The target was a transcriptional regulator from Pseudomonadota.

Target sequence: MKHYWDSLTQQERSHLAKRVGSSAGYLRLVFTGHKKAGFTLAQKLEEETAGAVTRSELRPDIYPGADSIRPAS

Starting nanobody, numbered sequentially along the chain: QLQLVESGGGLVQPGGSLRLSCEASGFTDGISSMYWYRQAPGKQRELVAFITSGNQAFYADSVKGRFTISRDNAKNTVYLQMNSLRPEDTAIYYCVTLVLREDGSEIYWGKGTPVTVSS

Here is the predicted structure of the unmutated complex.
């Protein structure tokens, strides 16, 4: 989701990248549709954004019909 | 102590409006994103809307055009203006905040405020 990525501050992008074991550069490519997130990265992005981005949005080829992210509680 | 206090819920007729508020207190760091989730009886919680620190709003399709999320960063407060309410909007509405830190994300949930839409 490009609009979500563009709405983040540079610090937020850096913190998110570190939390998911990636880089801000790679995540930019993922959120702009130029790279596909792997299975683990898609799950971590869903978790670390509290549902702002879902694994179904990142990988519809892996998660067809998957529900929206729910918070872990 | 960190607290999220929701208010503004209640009983309203179909077609009516309510404005929910959530005041976050005790947060010393900036809140990244603020969310409204809801849970109807017997259903899973669902994301209704969220707003980023850059003030970009996002909505579930079921509420788009009827609900408006906004935030006042000076007050650490998020609002949900709910217009054209329908019985299917009946739920407990939860305020959620995300603090995105280098060493982890912290997600905080309010106690919820009930909204009932009934004739």
């Amino acid at each position: 989701m490009k609009h979500y990525w563009d709405s983040l501050t540079q610090q937020e992008r850096s913190h998110l990248a570190k939390r998911v074991g990636s880089s801000a550069g790679y995540l930019r490519l993922v959120f702009t549709g130029h790279k596909k997130a792997g299975f683990t990265l898609a799950q971590k992005l869903e978790e670390e954004t509290a549902g702002a981005v879902t694994r179904s949005e990142l990988r519809p080829d892996i998660y067809p019909g998957a529900d929206s992210i729910r918070p872990a509680s | 102590q960190l607290q999220l206090v929701e208010s503004g819920g209640g009983l309203v007729q179909p077609g009516g409006s309510l404005r929910l508020s959530c005041e976050a207190s005790g947060f010393t760091d900036g809140i990244s994103s603020m969310y409204w989730y809801r849970q109807a009886p017997g259903k899973q919680r669902e994301l209704v809307a969220f707003i980023t620190s850059g003030n970009q709003a996002f909505y579930a399709d079921s509420v788009k055009g009827r609900f408006t999320i906004s935030r006042d960063n000076a007050k650490n407060t998020v609002y949900l203006q709910m217009n054209s309410l329908r019985p299917e909007d009946t739920a407990i509405y939860y305020c959620v905040t995300l603090v995105l830190r280098e060493d982890g994300s912290e997600i905080y949930w309010g106690k919820g405020t009930p909204v009932t839409v009934s004739s």

All structures and outcomes here were computed predictions, not experimental measurements.

## Round 1: Q56S and R101Q

With Q56S and R101Q, the modelled complex seemed about as tightly bound, so the starting design remained the parent. In CDR2, Gln56 had rested against target Ser7, which the shorter serine hardly reached. In CDR3, Arg101 had only grazed target His15 and Arg19, whereas Gln101 made a backbone hydrogen bond to His15. That gain may have offset losses elsewhere, between binder Thr52 and target Tyr4 and Ser7, and between binder Leu98 and target Thr49.

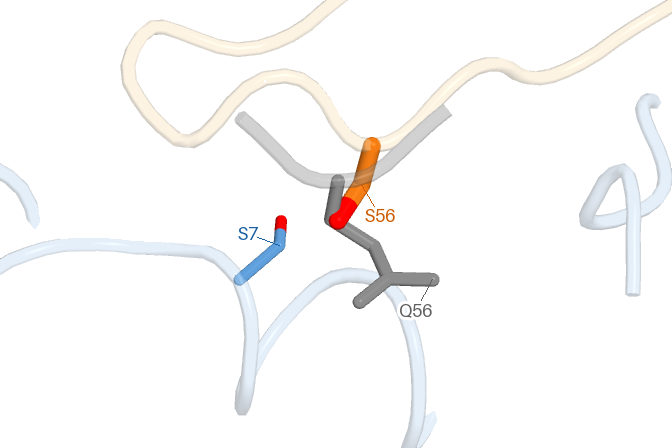
Q56S beside target Ser7, with the old side chain gray, the new one orange and the target's residues blue. Each close-up shows one of several predicted models, with close polar atoms joined by dashes; some don't hold up in repeat predictions, and the text doesn't count them.

## Round 2: F50I

Once F50I went in, the parent was predicted to be by far the better binder. Phe50 in CDR2 had lain against target Tyr4 and Ala52, and the variant could not be placed reliably. Isoleucine branches close to the backbone, a shape that may have fitted this spot poorly.

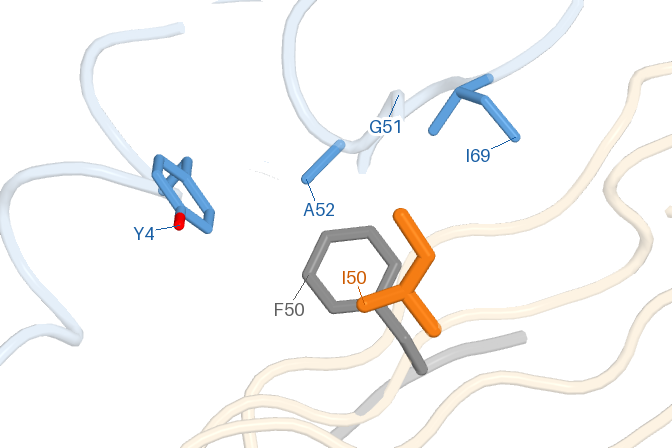
F50I with target Tyr4, Gly51, Ala52 and Ile69.

## Round 3: G54N and L100T

Together, G54N and L100T sharply lowered predicted affinity. Gly54 in CDR2 had skimmed target Ser7, while Leu100 in CDR3 had packed against target Glu12 and made a backbone hydrogen bond to His15. No dependable pose emerged, and neither replacement could be blamed individually.

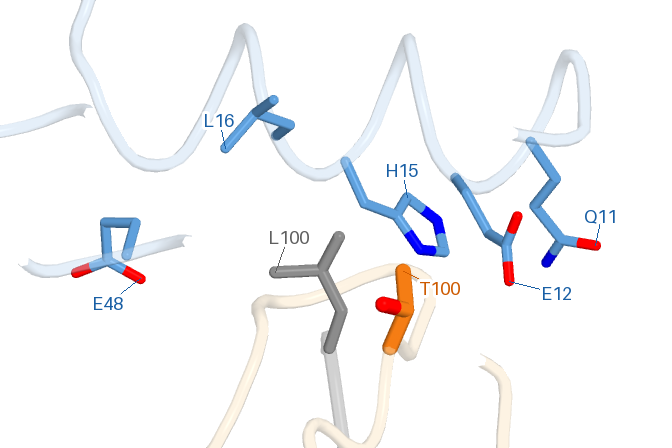
L100T among target Glu12, His15, Leu16 and Glu48.

## Round 4: T52S and S105K

The variant with T52S and S105K was a far worse predicted binder than the parent. Thr52 in CDR2 had touched target Tyr4 and hydrogen-bonded to Ser7, and Ser105 in CDR3 had hydrogen-bonded to target Glu48. Although lysine offered a complementary charge, the pose became uncertain. Its length or the loss of threonine's methyl group could have been responsible.

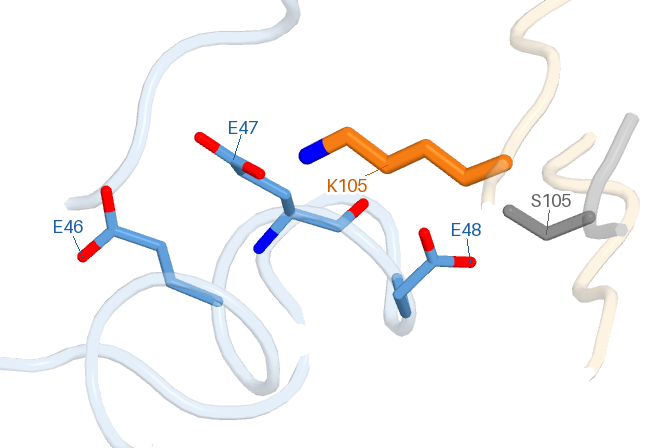
S105K laid onto the parent's pose, near target Glu46, Glu47 and Glu48.

## Round 5: S33N

Given S33N, the nanobody was expected to bind better, and this variant became the parent. Ser33 in CDR1 had made no lasting contact, whereas Asn33 hydrogen-bonded to target Tyr4 and packed against it. The longer amide side chain apparently bridged a gap that serine could not.

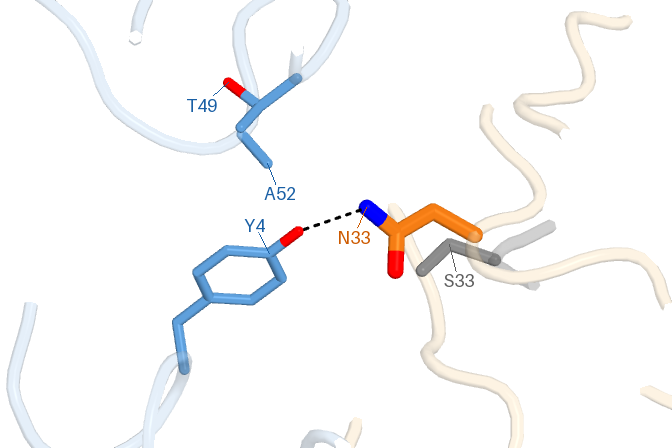
S33N with target Tyr4, Thr49 and Ala52.

## Round 6: S32Y and Y35V

For predicted binding, S32Y with Y35V was highly detrimental. In CDR1, Ser32 had hydrogen-bonded to target Glu12, while Tyr35 had bonded to the backbone of target Thr49 and covered Ala50 and Ala52. The variant found no convincing placement, perhaps because of crowding at position 32, lost reach at position 35, or both.

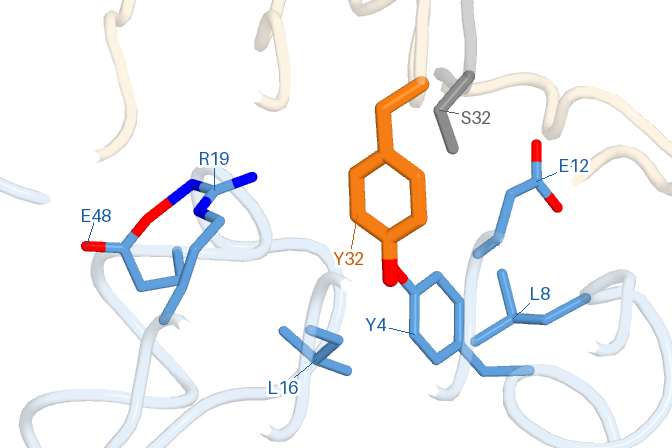
S32Y among target Tyr4, Leu8, Glu12 and Leu16.

## Round 7: E102D and S105T

With E102D and S105T, the modelled complex seemed much more loosely bound. In the parent's CDR3, Glu102 had leaned on target His15 and Ser105 had hydrogen-bonded to target Glu48. Both replacements were chemically conservative, yet no trustworthy pose resulted. The contacts did not explain so large a drop.

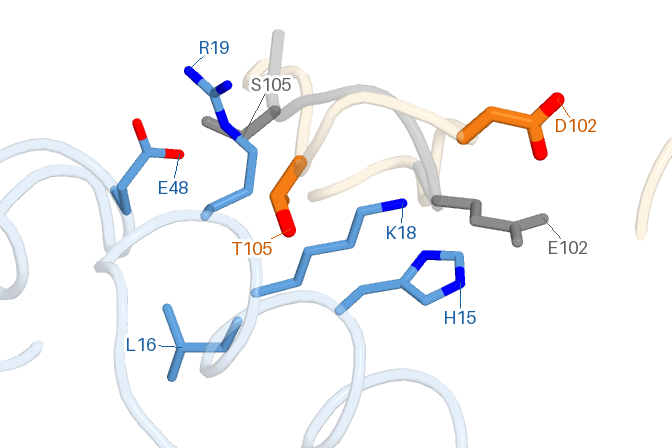
S105T and E102D with target His15, Lys18, Arg19 and Glu48.

## Round 8: S32V and Q56Y

When S32V and Q56Y went in, the parent remained the better predicted binder. Binder Val32 still met target Glu12 but lacked serine's hydroxyl for the hydrogen bond. Binder Tyr56 lay against target His3 and Tyr4, whereas glutamine had touched Ser7. The pose shifted, and packing was lost between binder Asn33 and target Tyr4, and between binder Leu47 and Phe50 and target Ile69. Either replacement could have contributed.

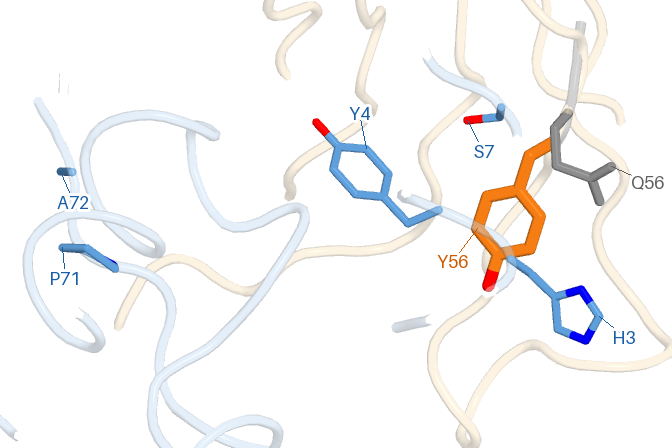
Q56Y with target His3, Tyr4, Ser7, Pro71 and Ala72.

## Round 9: F50N and L100V

The effect of F50N with L100V was a steep fall in predicted affinity. Binder Phe50 had contacted target Tyr4, Ala52 and Ile69, and binder Leu100 had engaged target Glu12 and His15. The variant had no well-defined pose. A polar amide probably suited the largely nonpolar patch poorly, though the shorter valine may also have mattered.

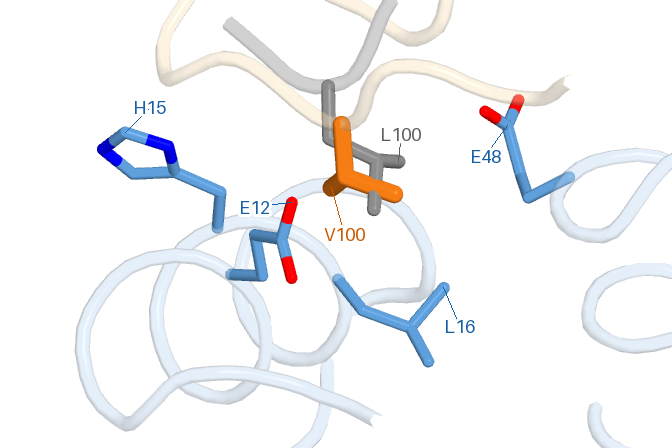
L100V with target Glu12, His15, Leu16 and Glu48.

## Round 10: G54I and E102D

The variant with G54I and E102D was a better predicted binder than the parent and took its place. Binder Ile54 supplied a side chain to pack against target Ser7, which glycine had scarcely met. Binder Asp102 kept the packing against target His15, added a hydrogen bond to it, and formed packing and a salt bridge with target Lys18. Both sites gained contacts, so the credit could not be assigned to one.

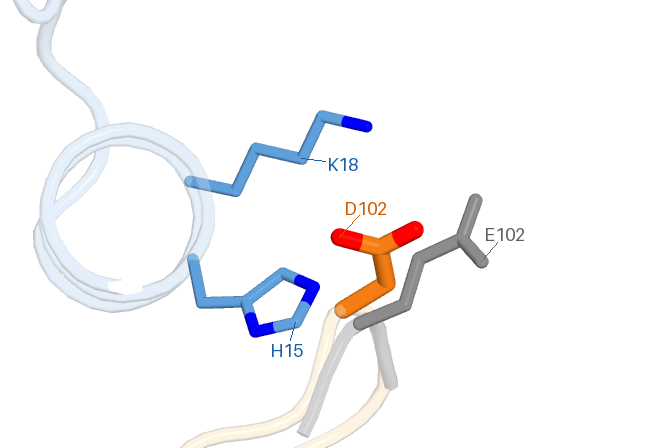
E102D beside target His15 and Lys18.

## Round 11: G104D and S105T

Given G104D and S105T, the nanobody was expected to bind far better, and both were carried forward. In CDR3, Gly104 had only brushed target Arg19. Asp104 formed a salt bridge with it and a backbone hydrogen bond to target His15, while binder Thr105 preserved the bond to target Glu48.

Neighbouring contacts changed too. Target His15 gained packing from binder Leu100 and a backbone hydrogen bond from Arg101, but lost its contacts with Asp102. Binder Asp103 gained a backbone hydrogen bond to target Arg19, and binder Asn33 stopped packing against target Tyr4. The new charge pair plausibly anchored the loop, although G104D was never tested alone. The parent now held both replacements from round 7, suggesting that their effect depended on the surrounding sequence.

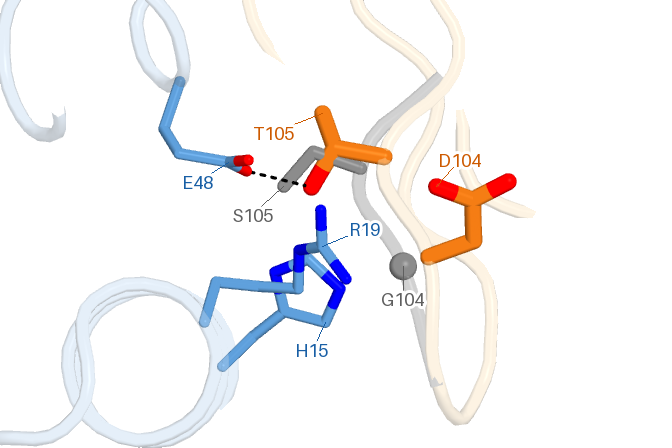
S105T and G104D with target His15, Arg19 and Glu48.

## Round 12: Q56V

For predicted binding, Q56V was roughly neutral, and it was not kept. Like glutamine, valine rested on target Ser7, and it also reached His3. Framework Lys64 of the binder picked up packing against target Ala72, but these additions brought no clear advantage.

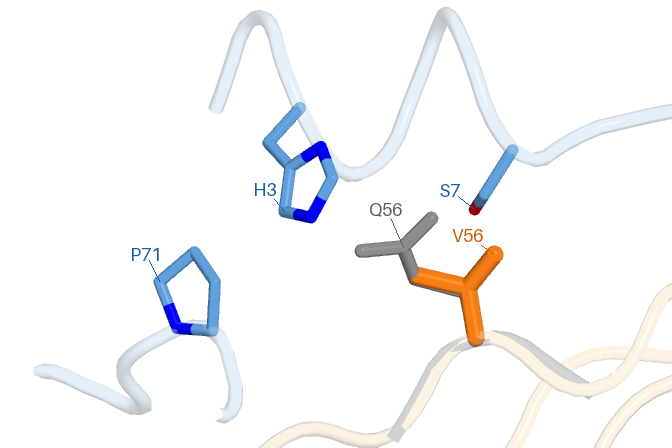
Q56V with target His3, Ser7 and Pro71.

## Round 13: A57F and L100T

With A57F and L100T, the modelled complex seemed far more loosely bound. Ala57 in CDR2 had hydrogen-bonded backbone to backbone with target Ala72, and binder Leu100 had sat against target Glu12 and His15. The variant's placement was unreliable. L100T had also featured in round 3, which cast suspicion on it without isolating it.

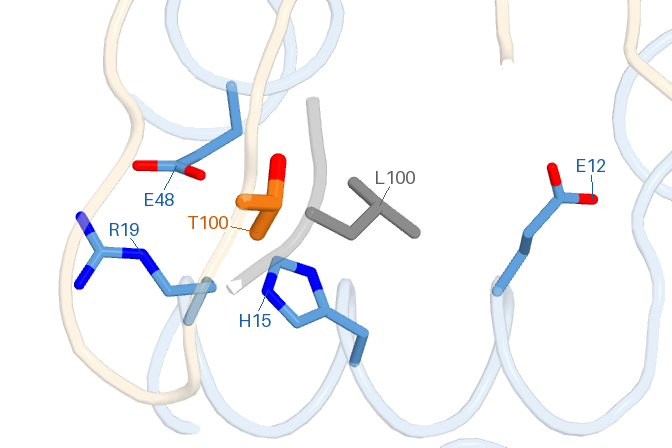
L100T laid onto the parent's pose, near target Glu12, His15, Arg19 and Glu48.

## Round 14: N33V

After N33V went in, the parent was still the better predicted binder. Binder Asn33 had hydrogen-bonded to target Tyr4, whereas valine held no stable contact, and binder Thr52 also lost its packing against that tyrosine. As in round 5, the position seemed to need both reach and a polar tip.

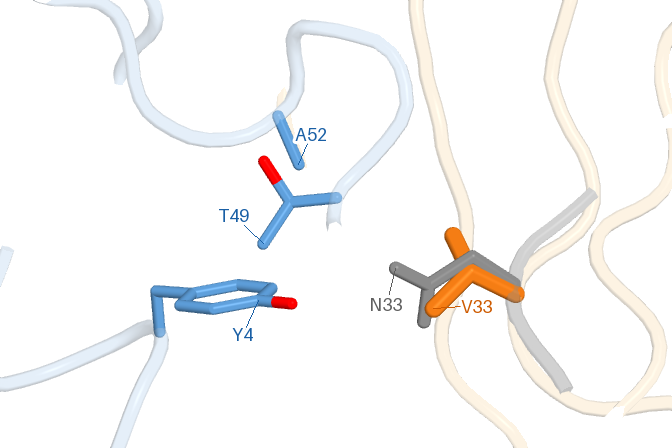
N33V with target Tyr4, Thr49 and Ala52.

## Round 15: F50L

F50L left predicted affinity about unchanged, and the parent kept Phe50. Leucine gave up the contact with target Tyr4 but retained those with Ala52 and Ile69. An aromatic ring therefore seemed dispensable. The contrast with isoleucine suggested that shape mattered, although that replacement was made in an earlier parent.

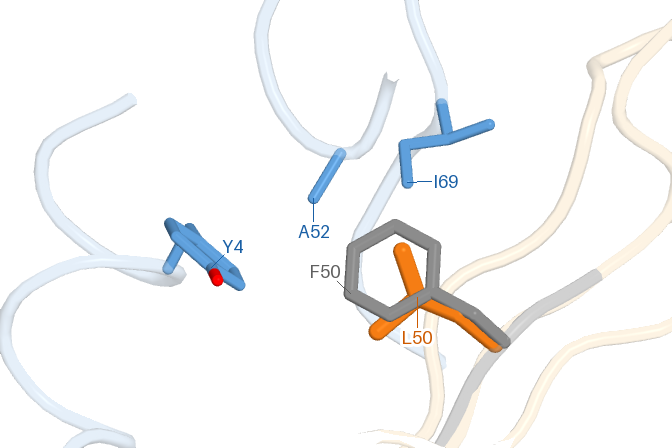
F50L with target Tyr4, Ala52 and Ile69.

## Round 16: Y35A

The Y35A variant was a much worse predicted binder than the parent. Alanine lost tyrosine's hydrogen bond to the backbone of target Thr49 and its packing against Ala50 and Ala52. The bond from binder Ser32 to target Glu12 also disappeared, and new packing of binder Thr105 against target Glu48 evidently did not compensate.

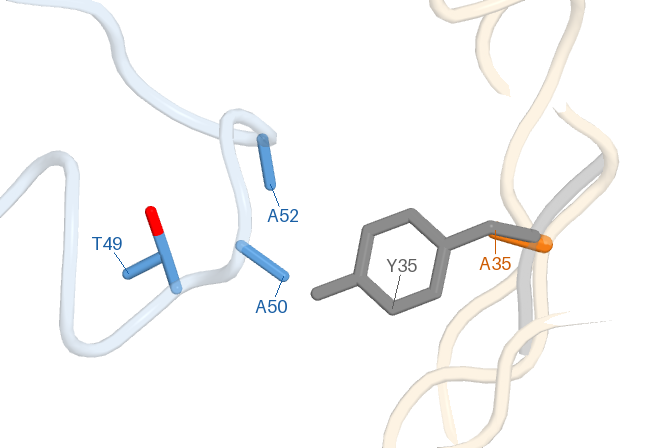
Y35A with target Thr49, Ala50 and Ala52.

## Round 17: L100Y and T105D

Given L100Y and T105D, the nanobody was expected to bind far worse. No credible pose was obtained. Tyrosine may have been too bulky where binder Leu100 had met target Glu12 and His15, and aspartate may have repelled target Glu48, the hydrogen-bond partner of binder Thr105.

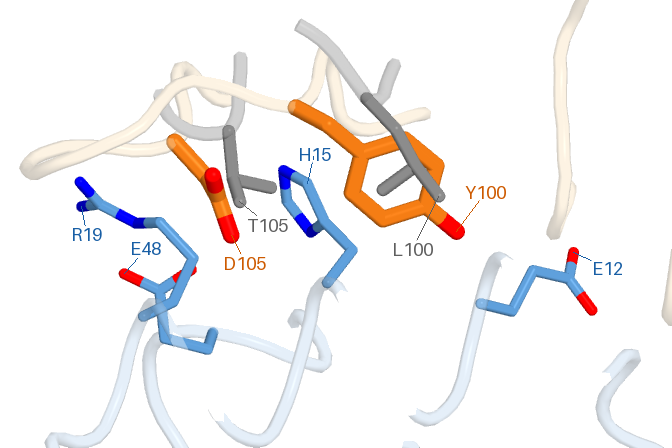
T105D and L100Y laid onto the parent's pose, near target Glu12, His15, Arg19 and Glu48.

## Round 18: T105Y

For predicted binding, T105Y was severely detrimental. Binder Thr105 had hydrogen-bonded to target Glu48, and the variant could not be positioned with confidence. Tyrosine also carries a hydroxyl, but at the end of a large ring that probably could not fit where serine and threonine had.

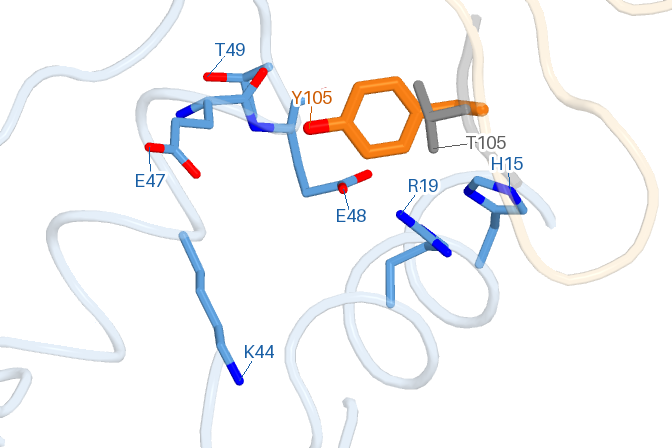
T105Y laid onto the parent's pose, near target Arg19, Lys44, Glu47 and Glu48.

## Round 19: F50W and L98D

With F50W and L98D, the modelled complex seemed much less tightly bound, and its pose was uncertain. Binder Phe50 had fitted against target Tyr4, Ala52 and Ile69, and Leu98 in CDR3 against target Thr49. Tryptophan may have overfilled the first site, or aspartate may have buried an unpaired charge at the second.

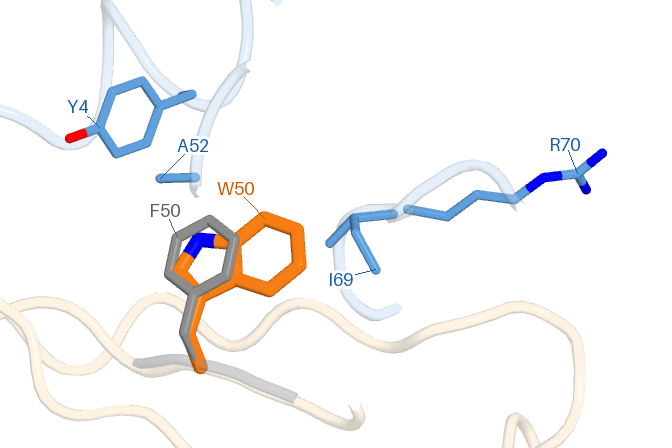
F50W laid onto the parent's pose, near target Tyr4, Ala52, Ile69 and Arg70.

## The resulting design

The best design was the parent from round 11, carrying S33N, G54I, E102D, G104D and S105T. It was predicted to bind far better than the start, through a confidently modelled interface.

Final sequence: QLQLVESGGGLVQPGGSLRLSCEASGFTDGISNMYWYRQAPGKQRELVAFITSINQAFYADSVKGRFTISRDNAKNTVYLQMNSLRPEDTAIYYCVTLVLRDDDTEIYWGKGTPVTVSS

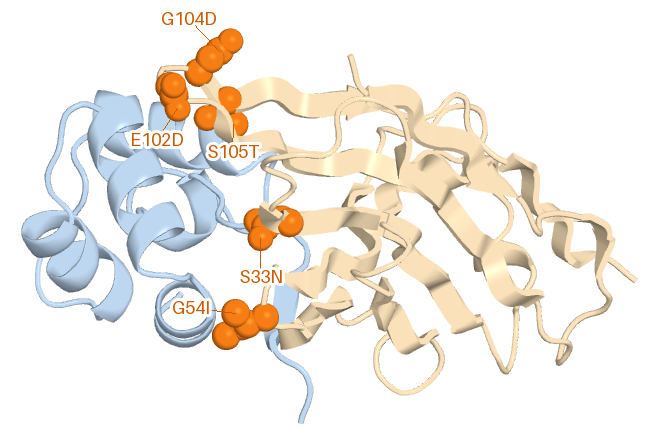
The whole final complex, with the target pale blue, the binder pale orange and side chains that differ from the start as orange spheres.

In CDR3, the predictions favored acidic side chains facing the target's basic ones, with binder Asp103 paired to target Lys18 and binder Asp104 to target Arg19. They also favored a small hydroxyl residue at binder position 105, facing target Glu48. Leucines at binder positions 98 and 100 seemed worth keeping, though neither was replaced alone.

In CDR1, they favored Tyr35 against target Thr49, Ala50 and Ala52, Asn33 for its hydrogen bond to target Tyr4, and probably Ser32 for its bond to target Glu12. In CDR2, position 50 suited phenylalanine or leucine, while position 56 tolerated some variation. Binder Phe58 packed broadly, and the backbones of binder Ala57 and Tyr59 paired with target Ala72 and Arg70.

The predictions most clearly disfavored trimming binder Tyr35 to alanine, or placing valine at position 33, isoleucine at position 50 or a bulky tyrosine at position 105.